A serine at the end of a helix marks this site on the phosphocarrier protein HPr from Synechococcales. A second helix and two short stretches of loop complete the surface, and the binder facing it is a nanobody. Every structure and binding effect here is a model's prediction, not a laboratory measurement.

Target sequence: MTLTRTVRLSADNGLHARPAVRVTQLVRSFCCAVEISLDAAGPWIDAGSIVKLMAGRLLPGSLVHLRATGTDAEAALTALVSLLGDGPSEGESPSNASGH

Starting nanobody: EVQLQASGGGLVQAGGSLRLSCAASGRTDSIITMAWFRQAPGKEREFVTAIWWEFGATSYTDSVKGRFTISRDNAKNTVYLEMNSLKPEDTAVYYCATAGTYGPRGVRSSESYDYWGQGTQVTVSS

A model of the two together, with the target as the first chain:
Amino acid sequence: MTLTRTVRLSADNGLHARPAVRVTQLVRSFCCAVEISLDAAGPWIDAGSIVKLMAGRLLPGSLVHLRATGTDAEAALTALVSLLGDGPSEGESPSNASGH
Amino acid sequence: EVQLQASGGGLVQAGGSLRLSCAASGRTDSIITMAWFRQAPGKEREFVTAIWWEFGATSYTDSVKGRFTISRDNAKNTVYLEMNSLKPEDTAVYYCATAGTYGPRGVRSSESYDYWGQGTQVTVSS
């Protein structure tokens, strides 16, 4: 089951060294695979890899797409939207109503 | 250091319900995750459920999904395990555990946890 979300990276949350460590540690704590992309069509970056995250040049203010597959997918996406964003906006809803 | 006190176990018939509690004391400001594990006689200790403290996100082993619910009370530094539709195979000593890091092995591994409660017995009769 694959779930998707979008989130705008906050001004403080470009994915360079220190924030990338926090993201990878969080992602790895869930039983699922998580990927991130600047475009819904990809390319998709393994969010559990600090090297790949830093190479992705995901700048503050970017709108990013998250997708997760596995047992903890919903929990992982909920936590990541909270960690990465400025807070949920009422205009941004999860794309998944039925578990995708 | 963190001290954990688990309680709420008991004997219940199949189909019944129990609520376990795990109260944390000591340096509770360092809690990042809390989890429940269980160990049945003759078996290895196994993961049941965890909660990511900051986010309220939760994870469950497959055999308990839909039947068990973990929750937290931040003001009391306490987690609860609501166990419904109990089955004889849920019989075990239930342990709570906590960690101040996510750990490289994730929340489902007992090796990720630094502090453990003494456990509470849950017995489910047919």

Numbering runs sequentially along each chain rather than following an antibody scheme. That serine, the target's Ser29, hydrogen-bonds with the binder's Trp52 and with the backbone of its Val107. Replacements are always in the binder, and each design is compared with the template, the best design so far.

## Asp29, Pro104 and Asp114

Is Asp29Ser + Pro104Gly + Asp114Gln predicted to make the binder less effective? Yes, far less. The model finds no reliable way to dock it. Yet none of these residues, in CDR1 and CDR3, keeps steady contact with the target in the template, so contacts cannot explain the loss. An effect on loop shape is possible.

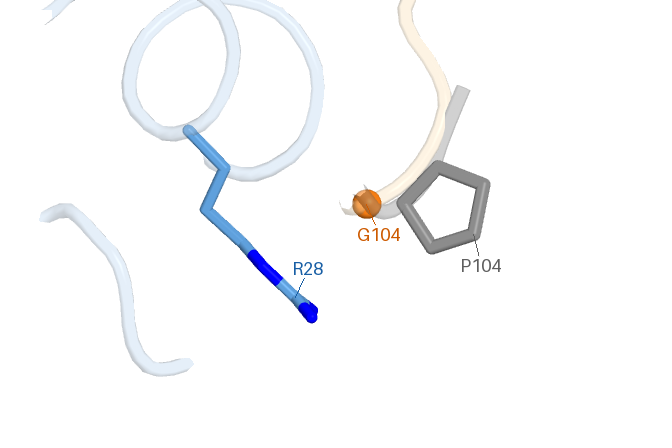
Pro104Gly near the target's Arg28, with the old side chain gray, the new one orange and target residues blue. Throughout, dashed lines are the polar contacts of just the one model drawn; the text goes by what most predictions agree on, which may be fewer bonds.

## Glu54, Ala57 and Tyr102

Would Glu54Leu + Ala57Ile + Tyr102Met be expected to raise or lower binding? Lower it sharply, most likely. In the template, CDR2's Glu54 grazes the target's Arg22 and Ala57 sits against its Ala75, while CDR3's Tyr102 lies across its Gln25, Leu26 and Ser29. The variant has no dependable pose. Isoleucine may crowd a close fit, or methionine may be a poor substitute for a flat ring.

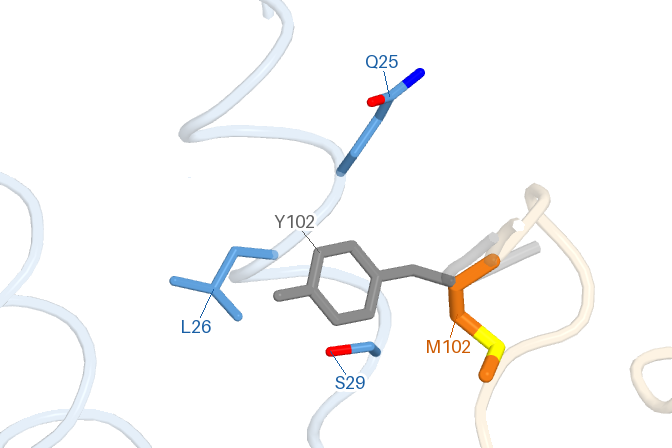
Tyr102Met, overlaid on the template's pose, with the target's Gln25, Leu26 and Ser29.

## Thr33, Gly106 and Asp114

Would the Thr33Val + Gly106Pro + Asp114Gln variant bind more weakly or more strongly? More strongly, the model predicts. In CDR3, Gly106 only brushes the target's Arg28 and Ser29, whereas Pro106 rests on its Cys31. The pose shifts, and the binder's Val107 and Arg108 gain packing against the target's Ser29 and Thr71, respectively.

Proline adds nonpolar surface and stiffens a loop, which may explain the gain, though Val33 and Gln114 could contribute without touching the target. All three enter the template.

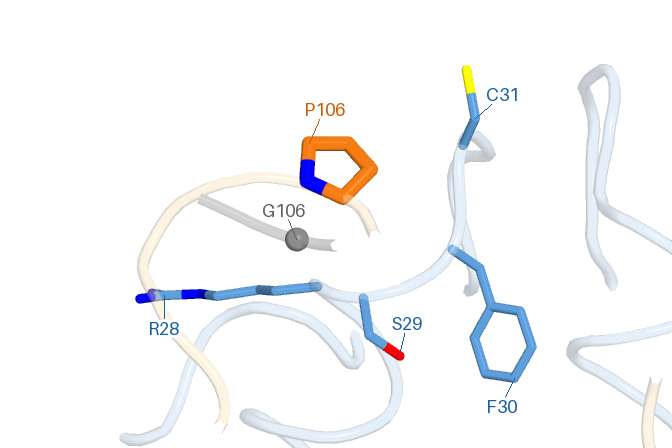
Gly106Pro beside the target's Arg28, Ser29, Phe30 and Cys31.

## Trp52, Glu54 and Arg108

Does Trp52Ile + Glu54Lys + Arg108Ile reduce predicted binding? Yes, greatly. In the template, Trp52 hydrogen-bonds to the target's Ser29 and packs against both it and Phe30. Glu54 now forms a salt bridge with the target's Arg22, and Arg108 forms one with its Asp72. The replacements remove the indole and both charge pairs, and would set a positive lysine near Arg22. Any of these could explain why no convincing complex emerges.

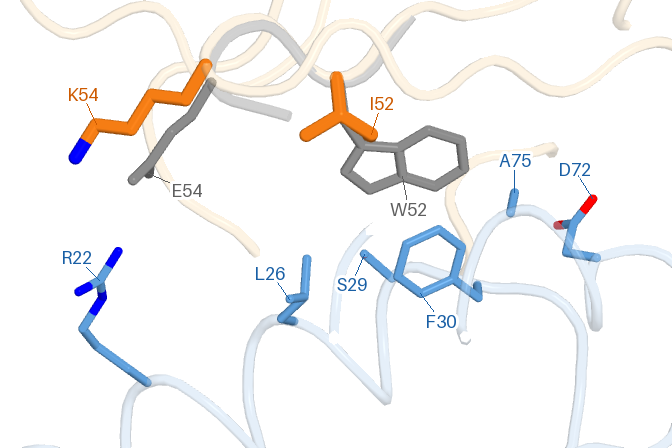
Trp52Ile + Glu54Lys, overlaid on the template's pose, near the target's Arg22, Ser29 and Phe30.

## Phe55, Ser59, Pro106 and Val107

Should we expect Phe55Thr + Ser59Arg + Pro106Thr + Val107Ala to raise or lower binding? Lower it, and by a lot. The template's Phe55, in CDR2, covers a largely nonpolar patch spanning both target helices: Leu26, Ala79, Ser82 and Leu83. Threonine is probably too small and polar for that job. Ser59's hydrogen bond to the target's Asp72 and the packing of Pro106 and Val107 are also at stake, and the model cannot place the variant with confidence.

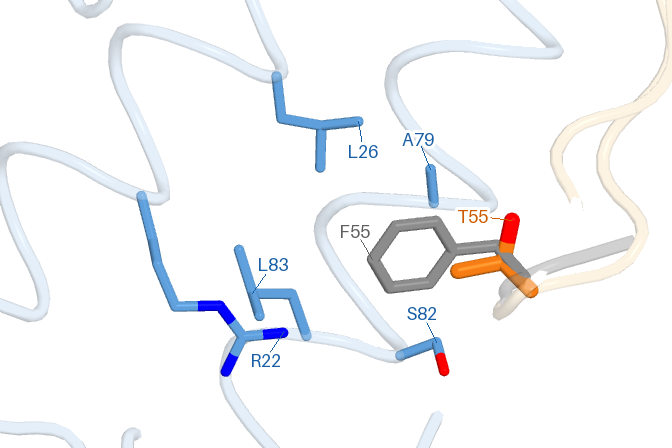
Phe55Thr, overlaid on the template's pose, facing the target's Leu26, Ala79, Ser82 and Leu83.

## Trp52, Phe55, Ser59 and Pro106

Would Trp52Ala + Phe55Val + Ser59Arg + Pro106Ile bind more weakly or more strongly? Much more weakly, by prediction. Two aromatic rings go at once, one from the target's Ser29 and Phe30 and one from the patch around its Leu26. Alanine and valine are nonpolar but presumably too short to fill those spaces. With the contacts to the target's Asp72 and Cys31 also altered, the lack of a settled pose has several possible causes.

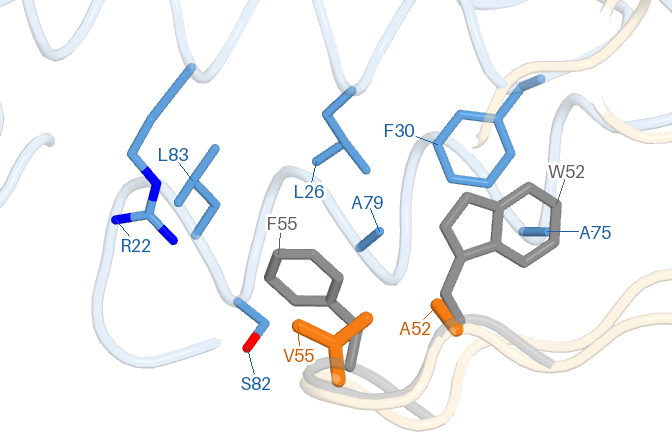
Phe55Val + Trp52Ala, overlaid on the template's pose, near the target's Leu26, Phe30, Ala79 and Leu83.

## Phe55, Thr58 and Tyr102

Does Phe55Val + Thr58Asn + Tyr102Arg leave the binder less effective in the model? Yes, far less. Thr58 only skims the target's Ala75, so suspicion falls more on Phe55 and Tyr102, which share the target's Leu26. Trading their rings for a short branch and a flexible, charged chain plausibly uncovers that leucine. No trustworthy docking remains.

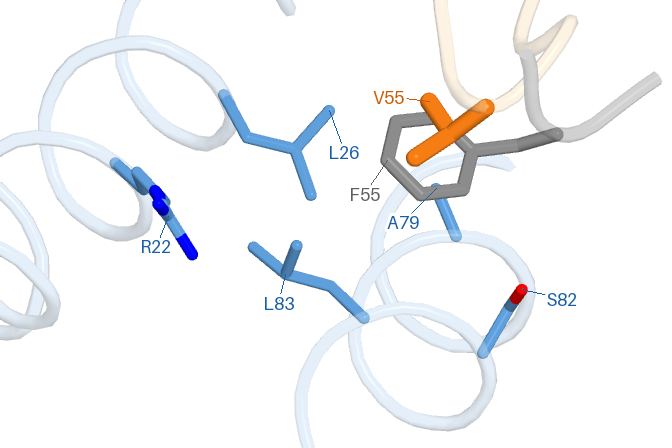
Phe55Val with the target's Arg22, Leu26, Ala79, Ser82 and Leu83.

## Phe55 and Ser59

Is Phe55Leu + Ser59Lys expected to raise or lower binding? Lower it steeply, most likely. On paper both look reasonable: leucine is hydrophobic like the target's Leu26 and Leu83, and lysine could pair with its Asp72. But the model no longer settles on a pose. Leucine may lack the ring's reach, or lysine may be too long for a spot where serine already reaches Asp72.

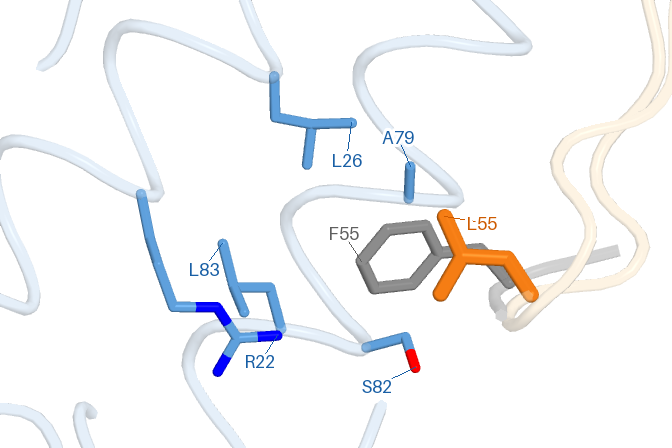
Phe55Leu, overlaid on the template's pose, against the target's Leu26, Ala79, Ser82 and Leu83.

## Gly100, Pro106, Arg108 and Tyr113

Would the CDR3 variant Gly100Leu + Pro106Gly + Arg108Tyr + Tyr113Ile bind more weakly or more strongly? Far more weakly, the prediction says. Gly100 and Tyr113 have no lasting target contact, but Pro106 and Arg108 both lean on the target's Cys31, and Arg108 also reaches its Thr71 and Asp72. Tyrosine cannot keep the salt bridge. Since the starting nanobody docks with Gly106, that reversion alone seems unlikely to explain the lost pose.

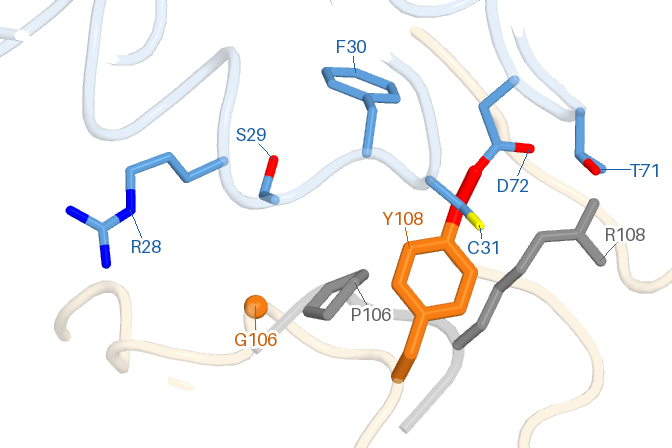
Arg108Tyr + Pro106Gly near the target's Phe30, Cys31, Thr71 and Asp72.

## Ser110 and Tyr113

Is Ser110Pro + Tyr113Leu predicted to make the binder less effective? No, more effective. Neither CDR3 position holds a steady contact with the target, before or after. Elsewhere, the binder's Pro106 gains packing on the target's Phe30, while Val107 loses its packing on Ser29. The pair may adjust how the loop sits, though the contacts do not establish that. Both are carried into the template.

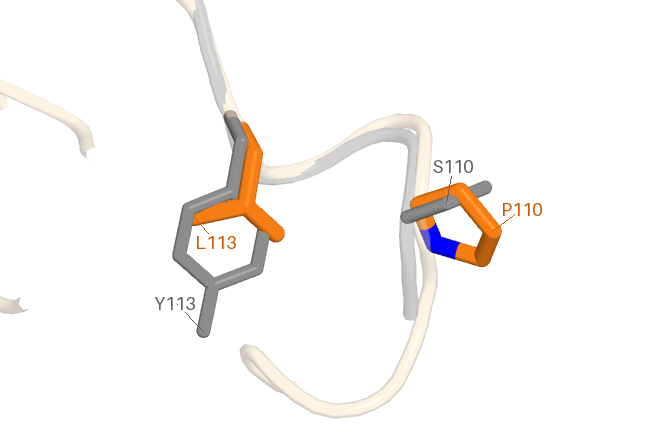
Ser110Pro + Tyr113Leu, with the earlier binder overlaid on the new pose and no target residue near enough to draw.

## Asp29, Ala57, Thr58 and Tyr102

Would Asp29Gly + Ala57Lys + Thr58Glu + Tyr102Asn be expected to raise or lower binding? Lower it a great deal. Ala57 now nestles against the target's Ala75 and Thr78, with Thr58 at the edge of Ala75. Two charged side chains probably suit that helix face poorly, and asparagine is small for Tyr102's place on the other helix. The binder's Asp29 has no steady contact to lose. The variant's placement is left unresolved.

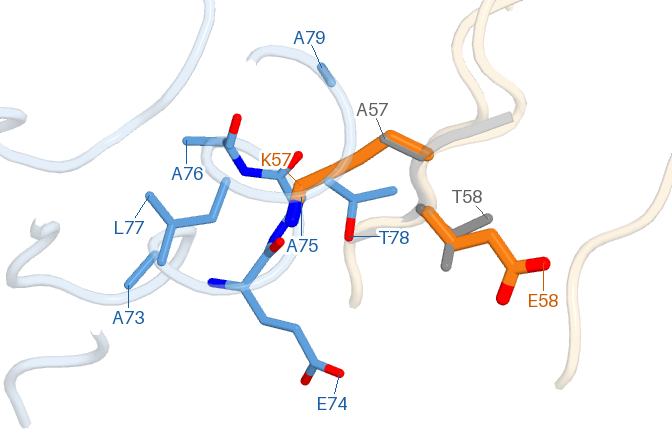
Ala57Lys + Thr58Glu, overlaid on the template's pose, along the target helix bearing Ala75, Thr78 and Ala79.

## Gly100, Thr101, Pro104 and Ser112

Would Gly100Thr + Thr101Lys + Pro104Gly + Ser112Ala bind more weakly or more strongly? More strongly, according to the model. None of the old CDR3 residues touches the target steadily, and of the new ones only Gly104 even grazes it, at Arg28. That is too little to explain the gain. All four join the template.

Pro104Gly and Asp114Gln are now both accommodated. This casts suspicion on Asp29Ser in the first design, although the surrounding sequence has changed since then.

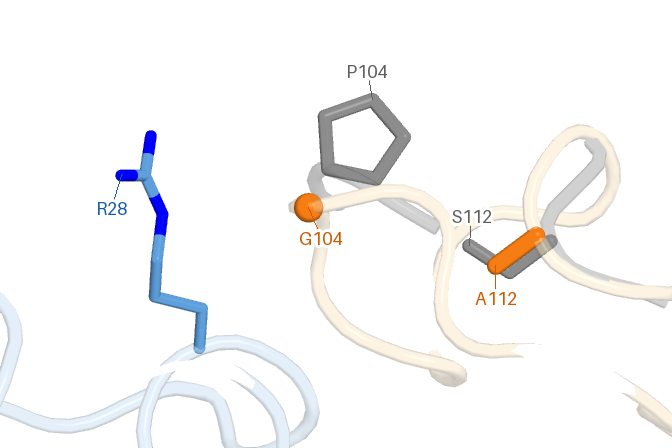
Pro104Gly + Ser112Ala, shown with the target's Arg28.

## Phe55 and Ala57

Does Phe55Asn + Ala57Phe weaken predicted binding? Yes, severely. CDR2 still has a phenylalanine, but in a different place. Polar asparagine would face the target's Leu26, Ala79 and Leu83, while the ring would have to fit where alanine meets its Ala75 and Thr78. The model finds no credible complex, perhaps because one spot is underfilled and the other crowded.

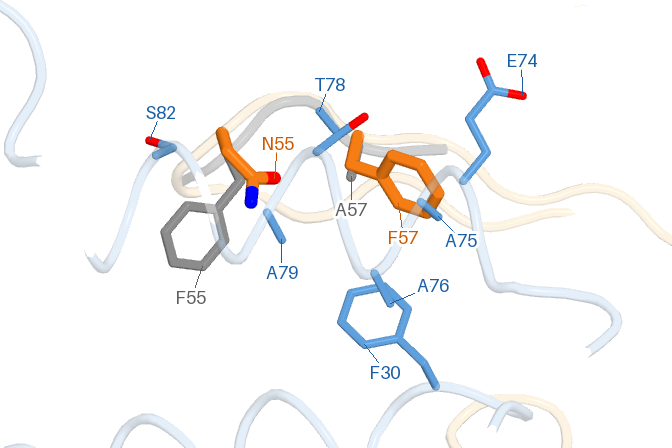
Ala57Phe + Phe55Asn, overlaid on the template's pose, near the target's Ala75, Thr78 and Ala79.

## Phe55, Tyr102 and Val107

Should Phe55Met + Tyr102Trp + Val107Ile raise or lower binding? Lower it, the model suggests, though the binder still docks. Met55 keeps the target's Leu26 and Ala79 but touches Ser82 instead of Leu83. Trp102 covers the same residues as tyrosine. Ile107 retains the backbone hydrogen bond to the target's Ser29, and both it and Trp52 gain packing there.

These similar side chains preserve most of the interface. Losing the nonpolar contact with Leu83 may be the cost, but the three replacements cannot be separated.

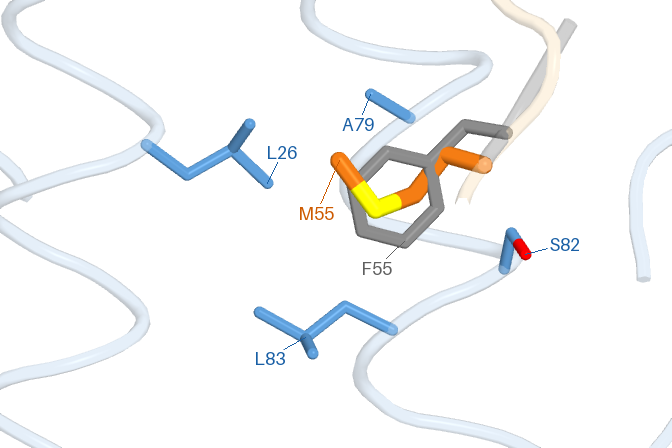
Phe55Met with the target's Leu26, Ala79, Ser82 and Leu83.

## Phe55, Ala57 and Arg108

Would Phe55Leu + Ala57Arg + Arg108Gly bind more weakly or more strongly? Much more weakly, we should expect. Leucine again stands in for the ring on the target's nonpolar patch, and a long arginine replaces the alanine against its Ala75 and Thr78. Glycine gives up Arg108's salt bridge to Asp72 and its packing on Cys31 and Thr71. Any of these could account for the absence of a firm pose.

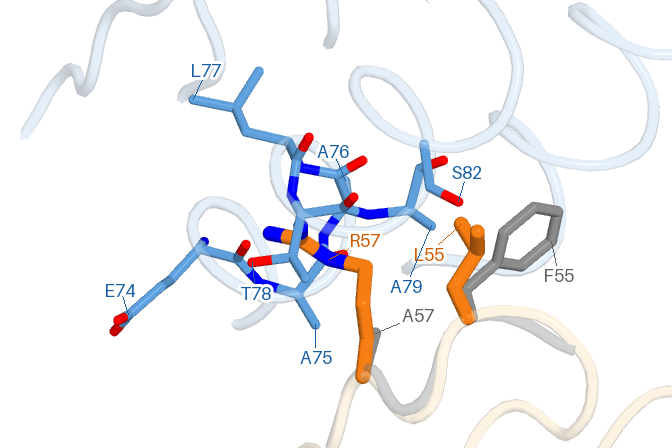
Ala57Arg + Phe55Leu, overlaid on the template's pose, beside the target's Ala75, Thr78, Ala79 and Ser82.

## Trp52, Phe55 and Pro106

Is Trp52Asp + Phe55Ala + Pro106Leu predicted to make the binder less effective? Yes, far less. Trp52 and Pro106 both press on the target's Phe30 in the template. Aspartate would bring a charge to that ring, and leucine would relax proline's hold on the backbone. Alanine likely leaves the target's Leu26, Ala79 and Leu83 uncovered. No reliable binding arrangement appears.

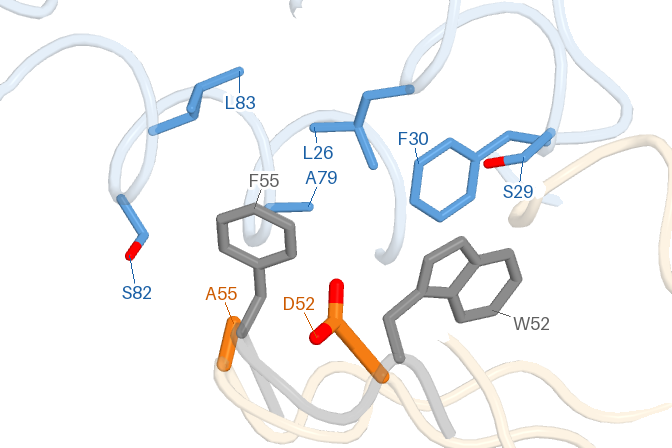
Phe55Ala + Trp52Asp, overlaid on the template's pose, near the target's Leu26, Ser29, Phe30 and Leu83.

## What this target wants

The best design carries Thr33Val + Gly100Thr + Thr101Lys + Pro104Gly + Gly106Pro + Ser110Pro + Ser112Ala + Tyr113Leu + Asp114Gln. It is predicted to bind far better than the start, with a confidently modelled interface.

Final nanobody: EVQLQASGGGLVQAGGSLRLSCAASGRTDSIIVMAWFRQAPGKEREFVTAIWWEFGATSYTDSVKGRFTISRDNAKNTVYLEMNSLKPEDTAVYYCATATKYGGRPVRSPEALQYWGQGTQVTVSS

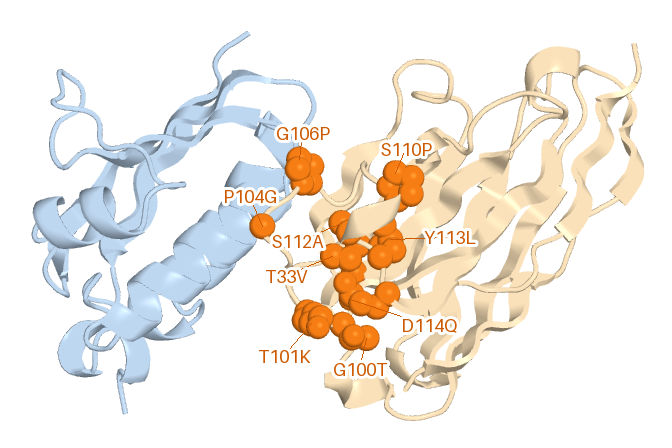
The final complex, with the target pale blue, the binder pale orange and side chains that differ from the start as orange spheres.

Because replacements always come in groups, preferences at single positions are inferences. The predictions favor three aromatic residues in the binder: Trp52 on the target's Ser29 and Phe30, Phe55 on its Leu26, Ala79 and Leu83, and Tyr102 on its Gln25, Leu26 and Ser29. They favor small residues at 57, against the target's Ala75 and Thr78, and at 59, where serine hydrogen-bonds to Asp72. Charges should stay complementary, Glu54 with the target's Arg22 and Arg108 with its Asp72. Pro106 supplies compact packing on the target's Phe30 and Cys31, beside Val107's backbone bond to Ser29.

The predictions argue against shrinking the rings, enlarging positions 57 and 59, or breaking the salt bridges. Modelled gains come from keeping those contacts and changing the residues around them, mostly in CDR3.